Shaping a Minibinder Against a Putative N-Acetyltransferase

The target was a putative N-acetyltransferase, or possibly one domain of it, from an unclassified member of Candidatus Bathyarchaeota. The site comprised a helix, the neighboring strands and their adjoining loops. All structures and effects on binding described here came from computation, and none was measured.

Target sequence: MRMRASRATEGDAYAIAEISSEVAEEGIVREFKPEEVNGLLSNEGYYIVVGKLDEEVVGYVLSTYSWGKLHVLDIAVRKSKRRMGMGKMLVKHLISHAVERGLPEVYCEVKAKNIPALNLFTSLGFKFKLFSTLVEGGFYGLYLPIQAFHEVLPPSR

Starting binder sequence: NKEEKIKEFIEYLEEAKKVLDEALDEYIKENADGDPDEIEEMVNRIKKPFAEWAPESFIEVLKSL

The predicted pose of the binder on its target:
């Protein structure tokens, strides 16, 4: 099996939309139609990464440039393809992108009940920044300072 | 006032800890037939950076003010 991550293209729009619909049923991400994804892909304010398993798109991450940071908005992996390291590969791609762009940090907000996502981000060295009850059940803000990484990122696991 | 704001901040940090503990407990129950060593590693991986952000010693100092 071969896993890789790359910047999304218009050819990925239907796969991203389909995955968003599947994962939205769990309340983790919003659902997108393909035309909405195409809108995001053509907008320079967003950076979208797809994760492929044997060339099939099985996950994506949607990010935006906010306040000089790379802000993770959504991360989604097909339910049947989880626990294979795809989420980690997607976030590592974003970290590399933030390094290349000279951005000071990567930031995300994770619902408290989403323990797999908390584990994912903390496993990559993200630190807690805040807690909020604005969403039912609460959420945490986590961040990774990029200027602390001048060493090669660990290999994917 | 100042006393009220300190009390609110203590409650905020205590709520953040309670919510995390409850979410972790619920996850452990839902995954009770998983590998206990992997679950413990995951719990520690989350709790350690949480404690660096909101240490119990810091909360105790705030309560003494």
């Amino acid at each position: 099996m071969r896993m890789r991550a790359s910047r999304a293209t218009e050819g990925d729009a239907y796969a991203i939309a389909e995955i968003s619909s599947e994962v939205a049923e769990e309340g983790i991400v919003r659902e997108f139609k393909p035309e909405e994804v195409n809108g995001l892909l053509s907008n320079e304010g967003y950076y979208i990464v797809v994760g492929k398993l044997d060339e099939e798109v099985v996950g994506y991450v949607l990010s935006t440039y906010s306040w000089g940071k790379l802000h993770v908005l959504d991360i989604a992996v097909r339910k049947s393809k989880r626990r294979m390291g795809m989420g980690k590969m997607l976030v590592k791609h974003l970290i590399s992108h933030a390094v290349e762009r000279g951005l000071p940090e990567v930031y995300c907000e994770v619902k408290a009940k989403n323990i797999p996502a908390l584990n994912l981000f903390t496993s990559l060295g993200f630190k807690f920044k805040l807690f909020s009850t604005l969403v039912e059940g609460g959420f945490y803000g986590l961040y990774l300072p990029i200027q602390a990484f001048h060493e090669v990122l660990p290999p994917s696991r | 006032n100042k006393e009220e704001k300190i009390k609110e901040f203590i409650e905020y940090l205590e709520e953040a800890k309670k919510v995390l503990d409850e979410a972790l407990d619920e996850y452990i129950k839902e995954n009770a037939d998983g590998d206990p060593d992997e679950i413990e590693e995951m719990v520690n991986r989350i709790k350690k950076p949480f404690a660096e952000w909101a240490p119990e010693s810091f909360i105790e100092v705030l309560k003494s003010l």

The binder had 65 residues, so every higher residue number below belongs to the target. On the binder's first helix, Tyr12, Glu15, Ala16 and Val19 gathered around Phe131, Leu20 met Tyr140, and Leu24 and Tyr27 lay against Ile115. On its second, Met42, Arg45 and Ile46 faced the target helix, while Pro49, Phe50 and Trp53 surrounded Phe128. Each variant was made from, and compared with, the best design so far, called the working design.

Glutamate in place of Leu20, with valine in place of Pro49, was predicted to impair binding severely. Leu20 had packed against Tyr140 and shared a backbone hydrogen bond with it, whereas glutamate hardly reached the ring. Val49 kept proline's contacts with Thr122 and Phe128, so the likelier cause was a charge introduced at a nonpolar contact.

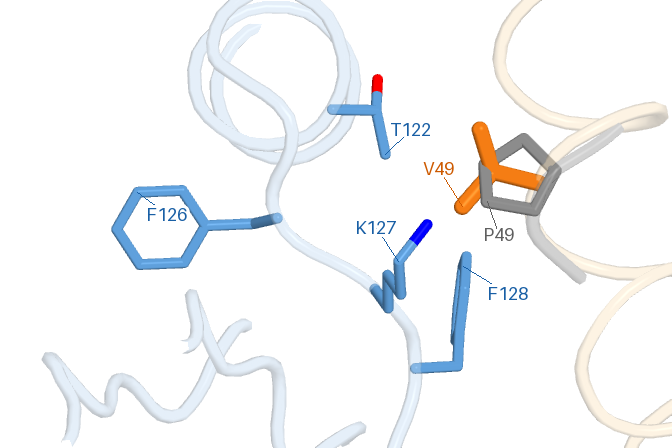
Valine in place of Pro49 is shown near Thr122 and Phe128, with the old side chain gray, the new one orange and target residues blue. Only one of the repeated predictions is pictured each time, with dashes for its possible hydrogen bonds; a bond that most other predictions lack is treated as absent in the text.

With threonine in place of Val19 and leucine in place of Phe50, the predicted effect on binding was strongly unfavorable. Leu50 still met Phe128 and Tyr140, but the binder shifted. Thr19 left Phe131 for Ala112 and Lys113, and Tyr12 and Glu15 lost Phe131 too. New contacts from Ala23 and Arg45 apparently did not compensate.

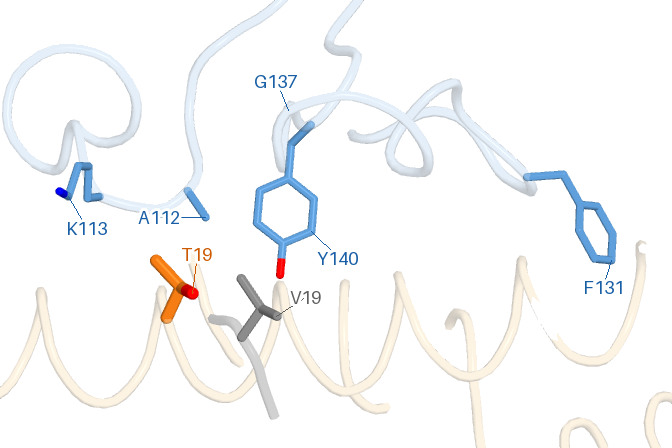
Threonine in place of Val19 is shown with Ala112, Lys113 and Phe131.

Proline in place of Val19, with glutamine in place of Arg45, appeared to compromise predicted binding greatly. No reliable bound arrangement emerged. Proline may have distorted the helix beside Phe131, while the shorter glutamine may have failed to reproduce arginine's hydrogen bonds to Asn119 and Thr122.

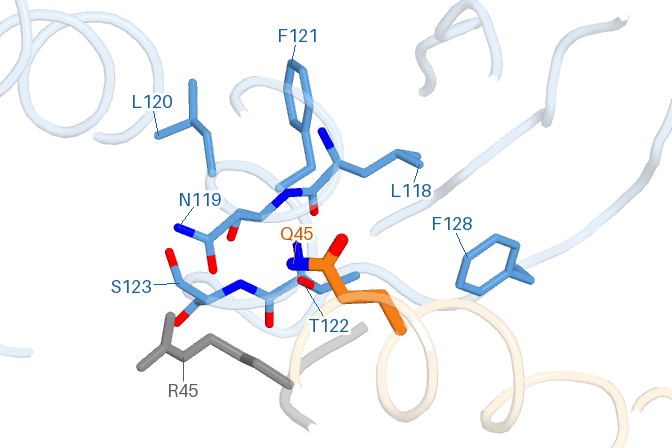
Glutamine in place of Arg45 is overlaid on the earlier pose near Asn119, Thr122 and Ser123.

The variant with phenylalanine in place of Tyr12 and methionine in place of Leu20 looked, in the model, like a worse binder than the working design. Phe12 still packed against Phe131 but lacked the hydroxyl that had bonded to its backbone. Met20 kept Tyr140 and also reached Phe128, which made the lost hydrogen bond a plausible, though unproven, explanation.

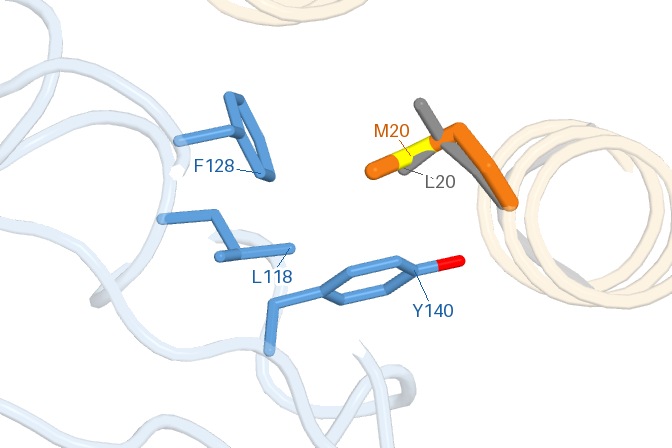
Methionine in place of Leu20 is shown with Leu118, Phe128 and Tyr140.

Glycine in place of Ala16, with isoleucine in place of Val19, brought a decline in predicted affinity. Ile19 still packed against Phe131. Gly16 retained the backbone hydrogen bond to Tyr140 but lost alanine's contact with Phe131. That missing methyl group, or glycine's weak preference for helices, may have been responsible.

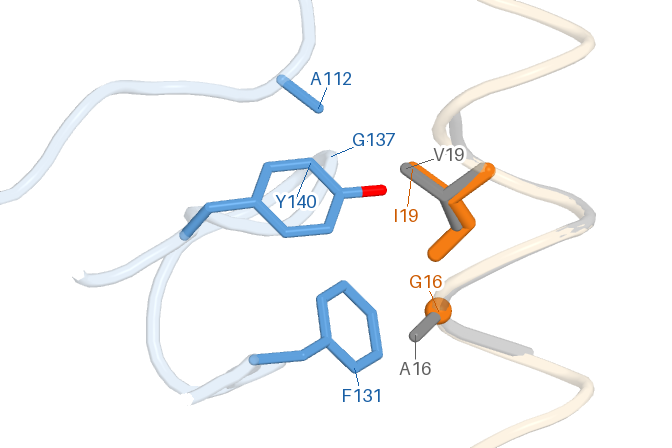
Glycine in place of Ala16 and isoleucine in place of Val19 are shown near Phe131 and Tyr140.

Asparagine in place of Glu15, with tyrosine in place of Phe50, caused a large loss of predicted binding. The binder moved, and neither new residue held a consistent contact with the target. Phe50 had lain against Phe128 and Tyr140, where there may have been no room or partner for an added hydroxyl.

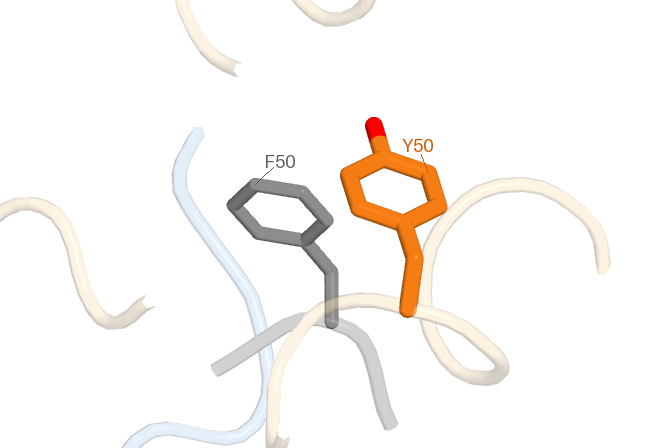
Tyrosine in place of Phe50 is shown with the old binder overlaid on the new pose and no target residue near enough to draw.

For valine in place of Tyr27 and arginine in place of Phe50, the computed effect was highly unfavorable. The binder could not be placed with confidence. Valine offered far less surface to Ile115 and Pro116 than tyrosine had, and arginine brought a charge to an aromatic cluster. Either could have been costly.

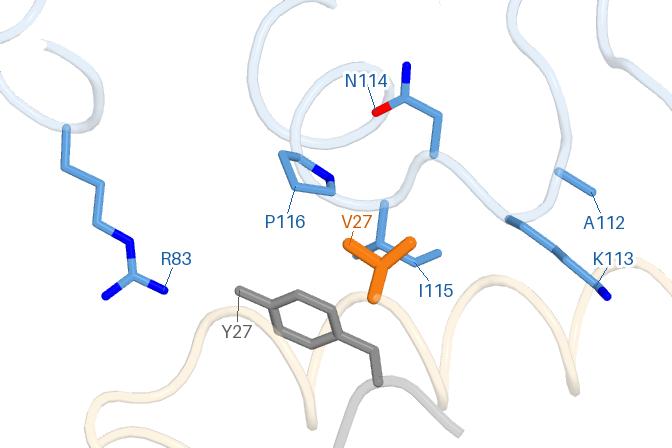
Valine in place of Tyr27 is overlaid on the earlier pose near Ile115 and Pro116.

Glycine in place of Glu15, with serine in place of Pro49, appeared roughly neutral for predicted binding. Gly15 only grazed Phe131, Ser49 kept the contacts with Thr122 and Phe128, and Trp53 gained one with Phe131. Neither original side chain seemed essential, although opposing effects could have canceled. The working design was retained.

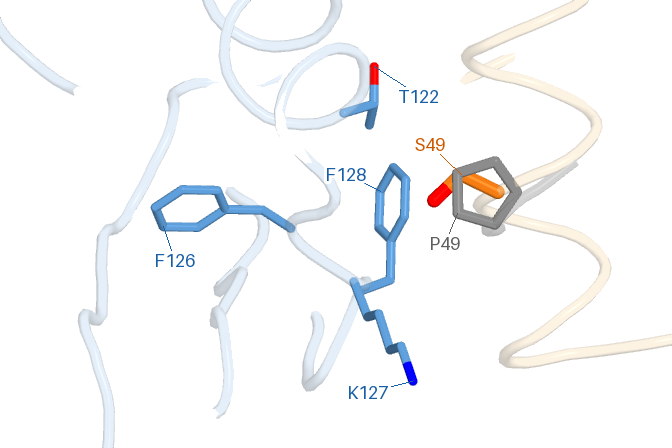
Serine in place of Pro49 is shown with Thr122 and Phe128.

The variant with valine in place of Leu20 and methionine in place of Ile46 was predicted to be a much worse binder. Its position on the target was uncertain. Both changes preserved nonpolar character, suggesting that shape also mattered, either against Tyr140 or where Ile46 had met Leu118 and Asn119.

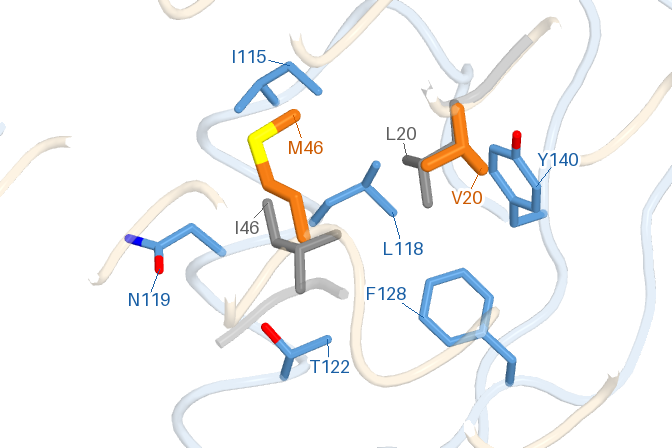
Valine in place of Leu20 and methionine in place of Ile46 are overlaid on the earlier pose near Leu118, Asn119 and Tyr140.

Lysine in place of Glu15, with valine in place of Pro49, lowered expected affinity sharply. No dependable complex was obtained. Since glycine had been tolerated at position 15, losing the acid was an unlikely explanation. Lysine may have been unwelcome beside Phe131, but its effect could not be separated from valine's.

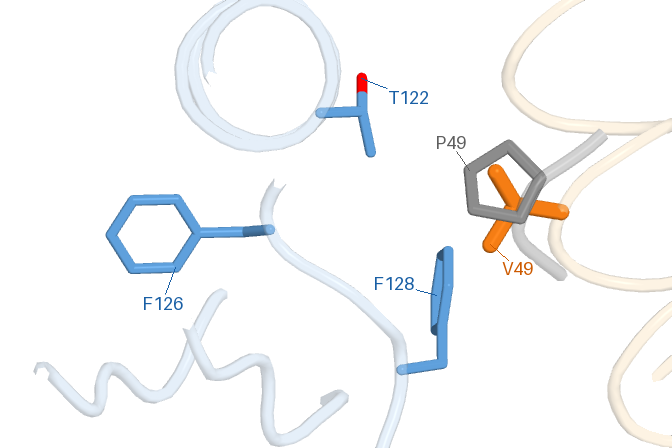
Valine in place of Pro49 is overlaid on the earlier pose near Thr122, Phe126 and Phe128.

Glutamate in place of Ala16, with histidine in place of Tyr27, was predicted to be a major impairment. The model settled on no convincing pose. A larger, charged residue may have crowded Phe131 and Tyr140, and histidine's smaller, more polar ring may have covered Ile115 and Pro116 poorly.

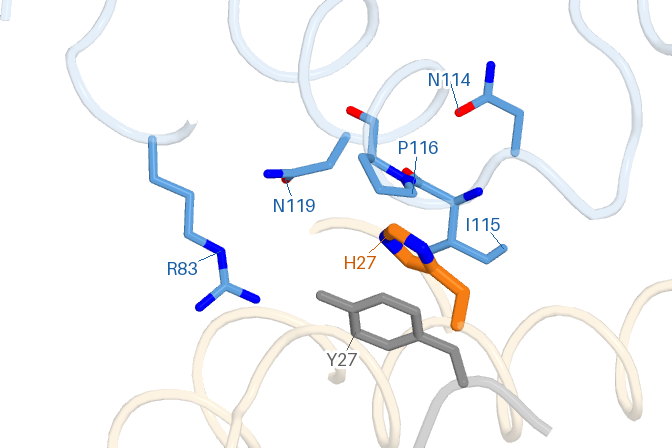
Histidine in place of Tyr27 is overlaid on the earlier pose near Ile115 and Pro116.

With alanine in place of Ile46 and asparagine in place of Trp53, the modelled effect was very unfavorable. No trustworthy placement remained. Both changes removed nonpolar bulk from the second helix. Trp53 had spanned Phe128, Lys129 and Leu130 and hydrogen-bonded to the Lys129 backbone, a reach that asparagine was unlikely to match.

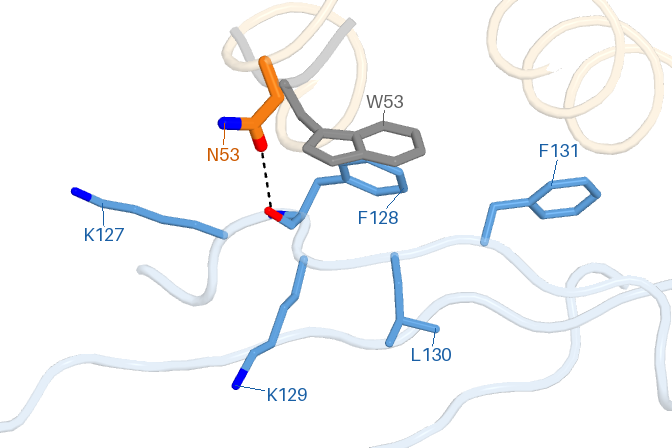
Asparagine in place of Trp53 is shown with Phe128, Lys129 and Leu130.

Glycine in place of Ala16, with proline in place of Phe50, appeared to weaken predicted binding drastically. Gly16 again kept only its backbone bond to Tyr140. Pro50 had no lasting target contact, Pro49 lost Thr122 and Phe128, and Ile46 lost Asn119. Despite gains elsewhere, removing the ring and placing two prolines in succession probably loosened the second helix.

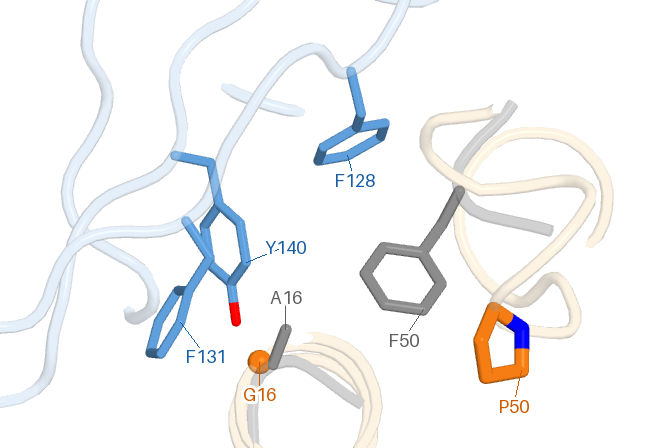
Glycine in place of Ala16 and proline in place of Phe50 are shown near Phe128, Phe131 and Tyr140.

The variant with tryptophan in place of Leu24 and leucine in place of Met42 looked far weaker in the prediction. It had no well-defined pose. Both original residues had packed against Ile115, which may not have accommodated a bulky indole or a branched replacement for flexible methionine.

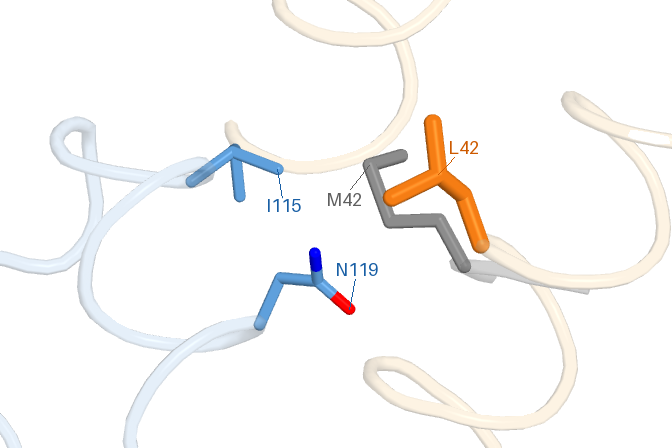
Leucine in place of Met42 is overlaid on the earlier pose near Ile115 and Asn119.

Lysine in place of Ala16, with leucine in place of Asn31, produced a steep decline in computed affinity. The bound arrangement was unresolved. Asn31 had made no regular target contact, so suspicion fell on lysine, a long, charged residue where a methyl group had fitted against Phe131.

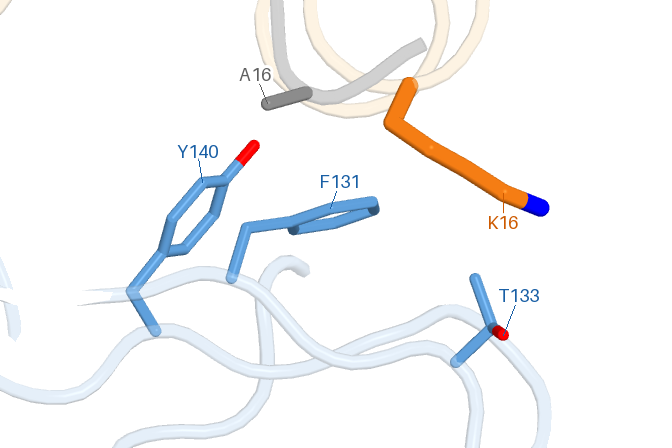
Lysine in place of Ala16 is overlaid on the earlier pose near Phe131, Thr133 and Tyr140.

Aspartate in place of Gly34, with valine in place of Pro49, was predicted to improve binding. Gly34, in the binder's loop, had made no persistent contact, but aspartate formed a salt bridge with the target's Arg83. Val49 kept Thr122 and Phe128, and Trp53 gained Phe131. Either the charge pairing or relief of a helical proline could have helped. The result also suggested that valine's partners had been the main liabilities in its earlier variants. Both changes entered the working design.

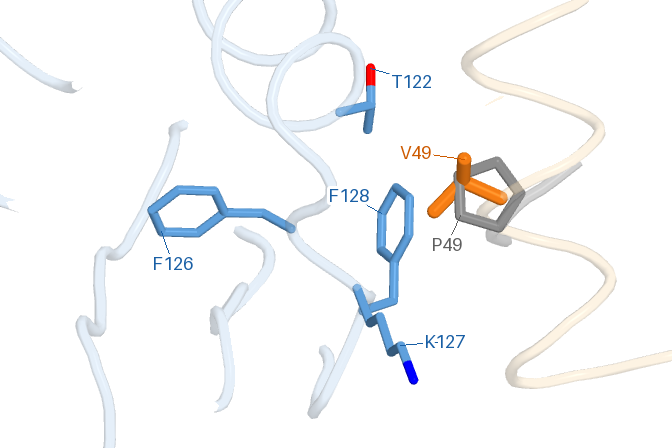
Valine in place of Pro49 is shown with Thr122, Phe126, Lys127 and Phe128.

For serine in place of Asn44 and threonine in place of Pro55, the predicted effect was favorable. Neither position on the second helix made steady contact with the target before or after, so direct contacts did not explain the gain. Elsewhere, Ala23 met Ile115 and Arg45 added a hydrogen bond to Thr122, while Trp53 lost Phe131, perhaps reflecting a small adjustment of the helices. Both changes were kept.

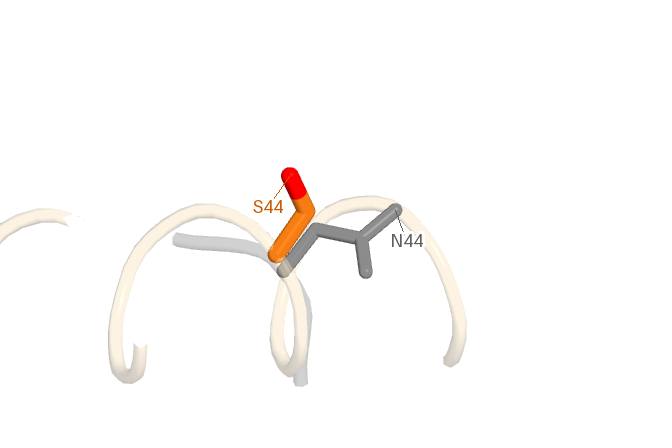
Serine in place of Asn44 is shown with no target residue close enough to draw.

The best design overall therefore carried Asp34, Ser44, Val49 and Thr55. It was predicted to bind far better than the starting design, with a confidently modelled interface. The salt bridge to Arg83 was not among its final contacts, leaving that interaction's value uncertain.

Final binder sequence: NKEEKIKEFIEYLEEAKKVLDEALDEYIKENADDDPDEIEEMVSRIKKVFAEWATESFIEVLKSL

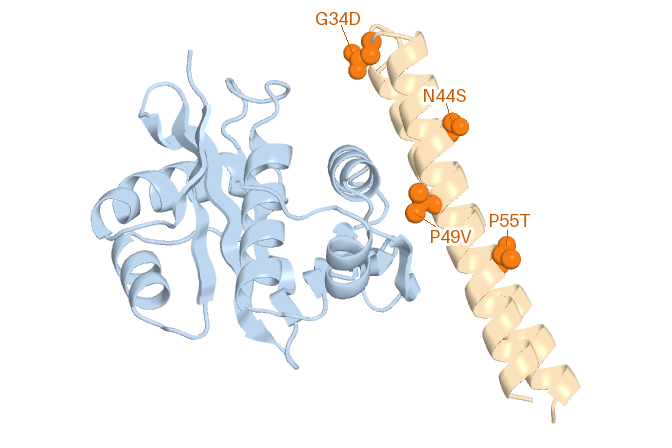
The whole final complex is shown with the target pale blue, the binder pale orange and the side chains that differ from the start as orange spheres.

The predictions favored a closely fitted, largely nonpolar binder face, although the pairing of changes left each individual preference an inference. Around the target's Phe131 and Tyr140, they favored hydrogen-bonding Tyr12, small Ala16 and aliphatic Val19 and Leu20. Along the strand bearing Phe128, they favored aromatic Phe50 and Trp53. The target helix was best served by Leu24, Tyr27, Met42 and Ile46 for packing and Arg45 for hydrogen bonds.

There was more latitude at binder position 49, which accepted serine or valine, and the predicted gains came with changes there and outside the main contacts. The predictions argued against charges at positions 16, 20 and 50, against asparagine or lysine at 15, against new prolines in the contact helices, and against shrinking or reshaping the principal packing residues.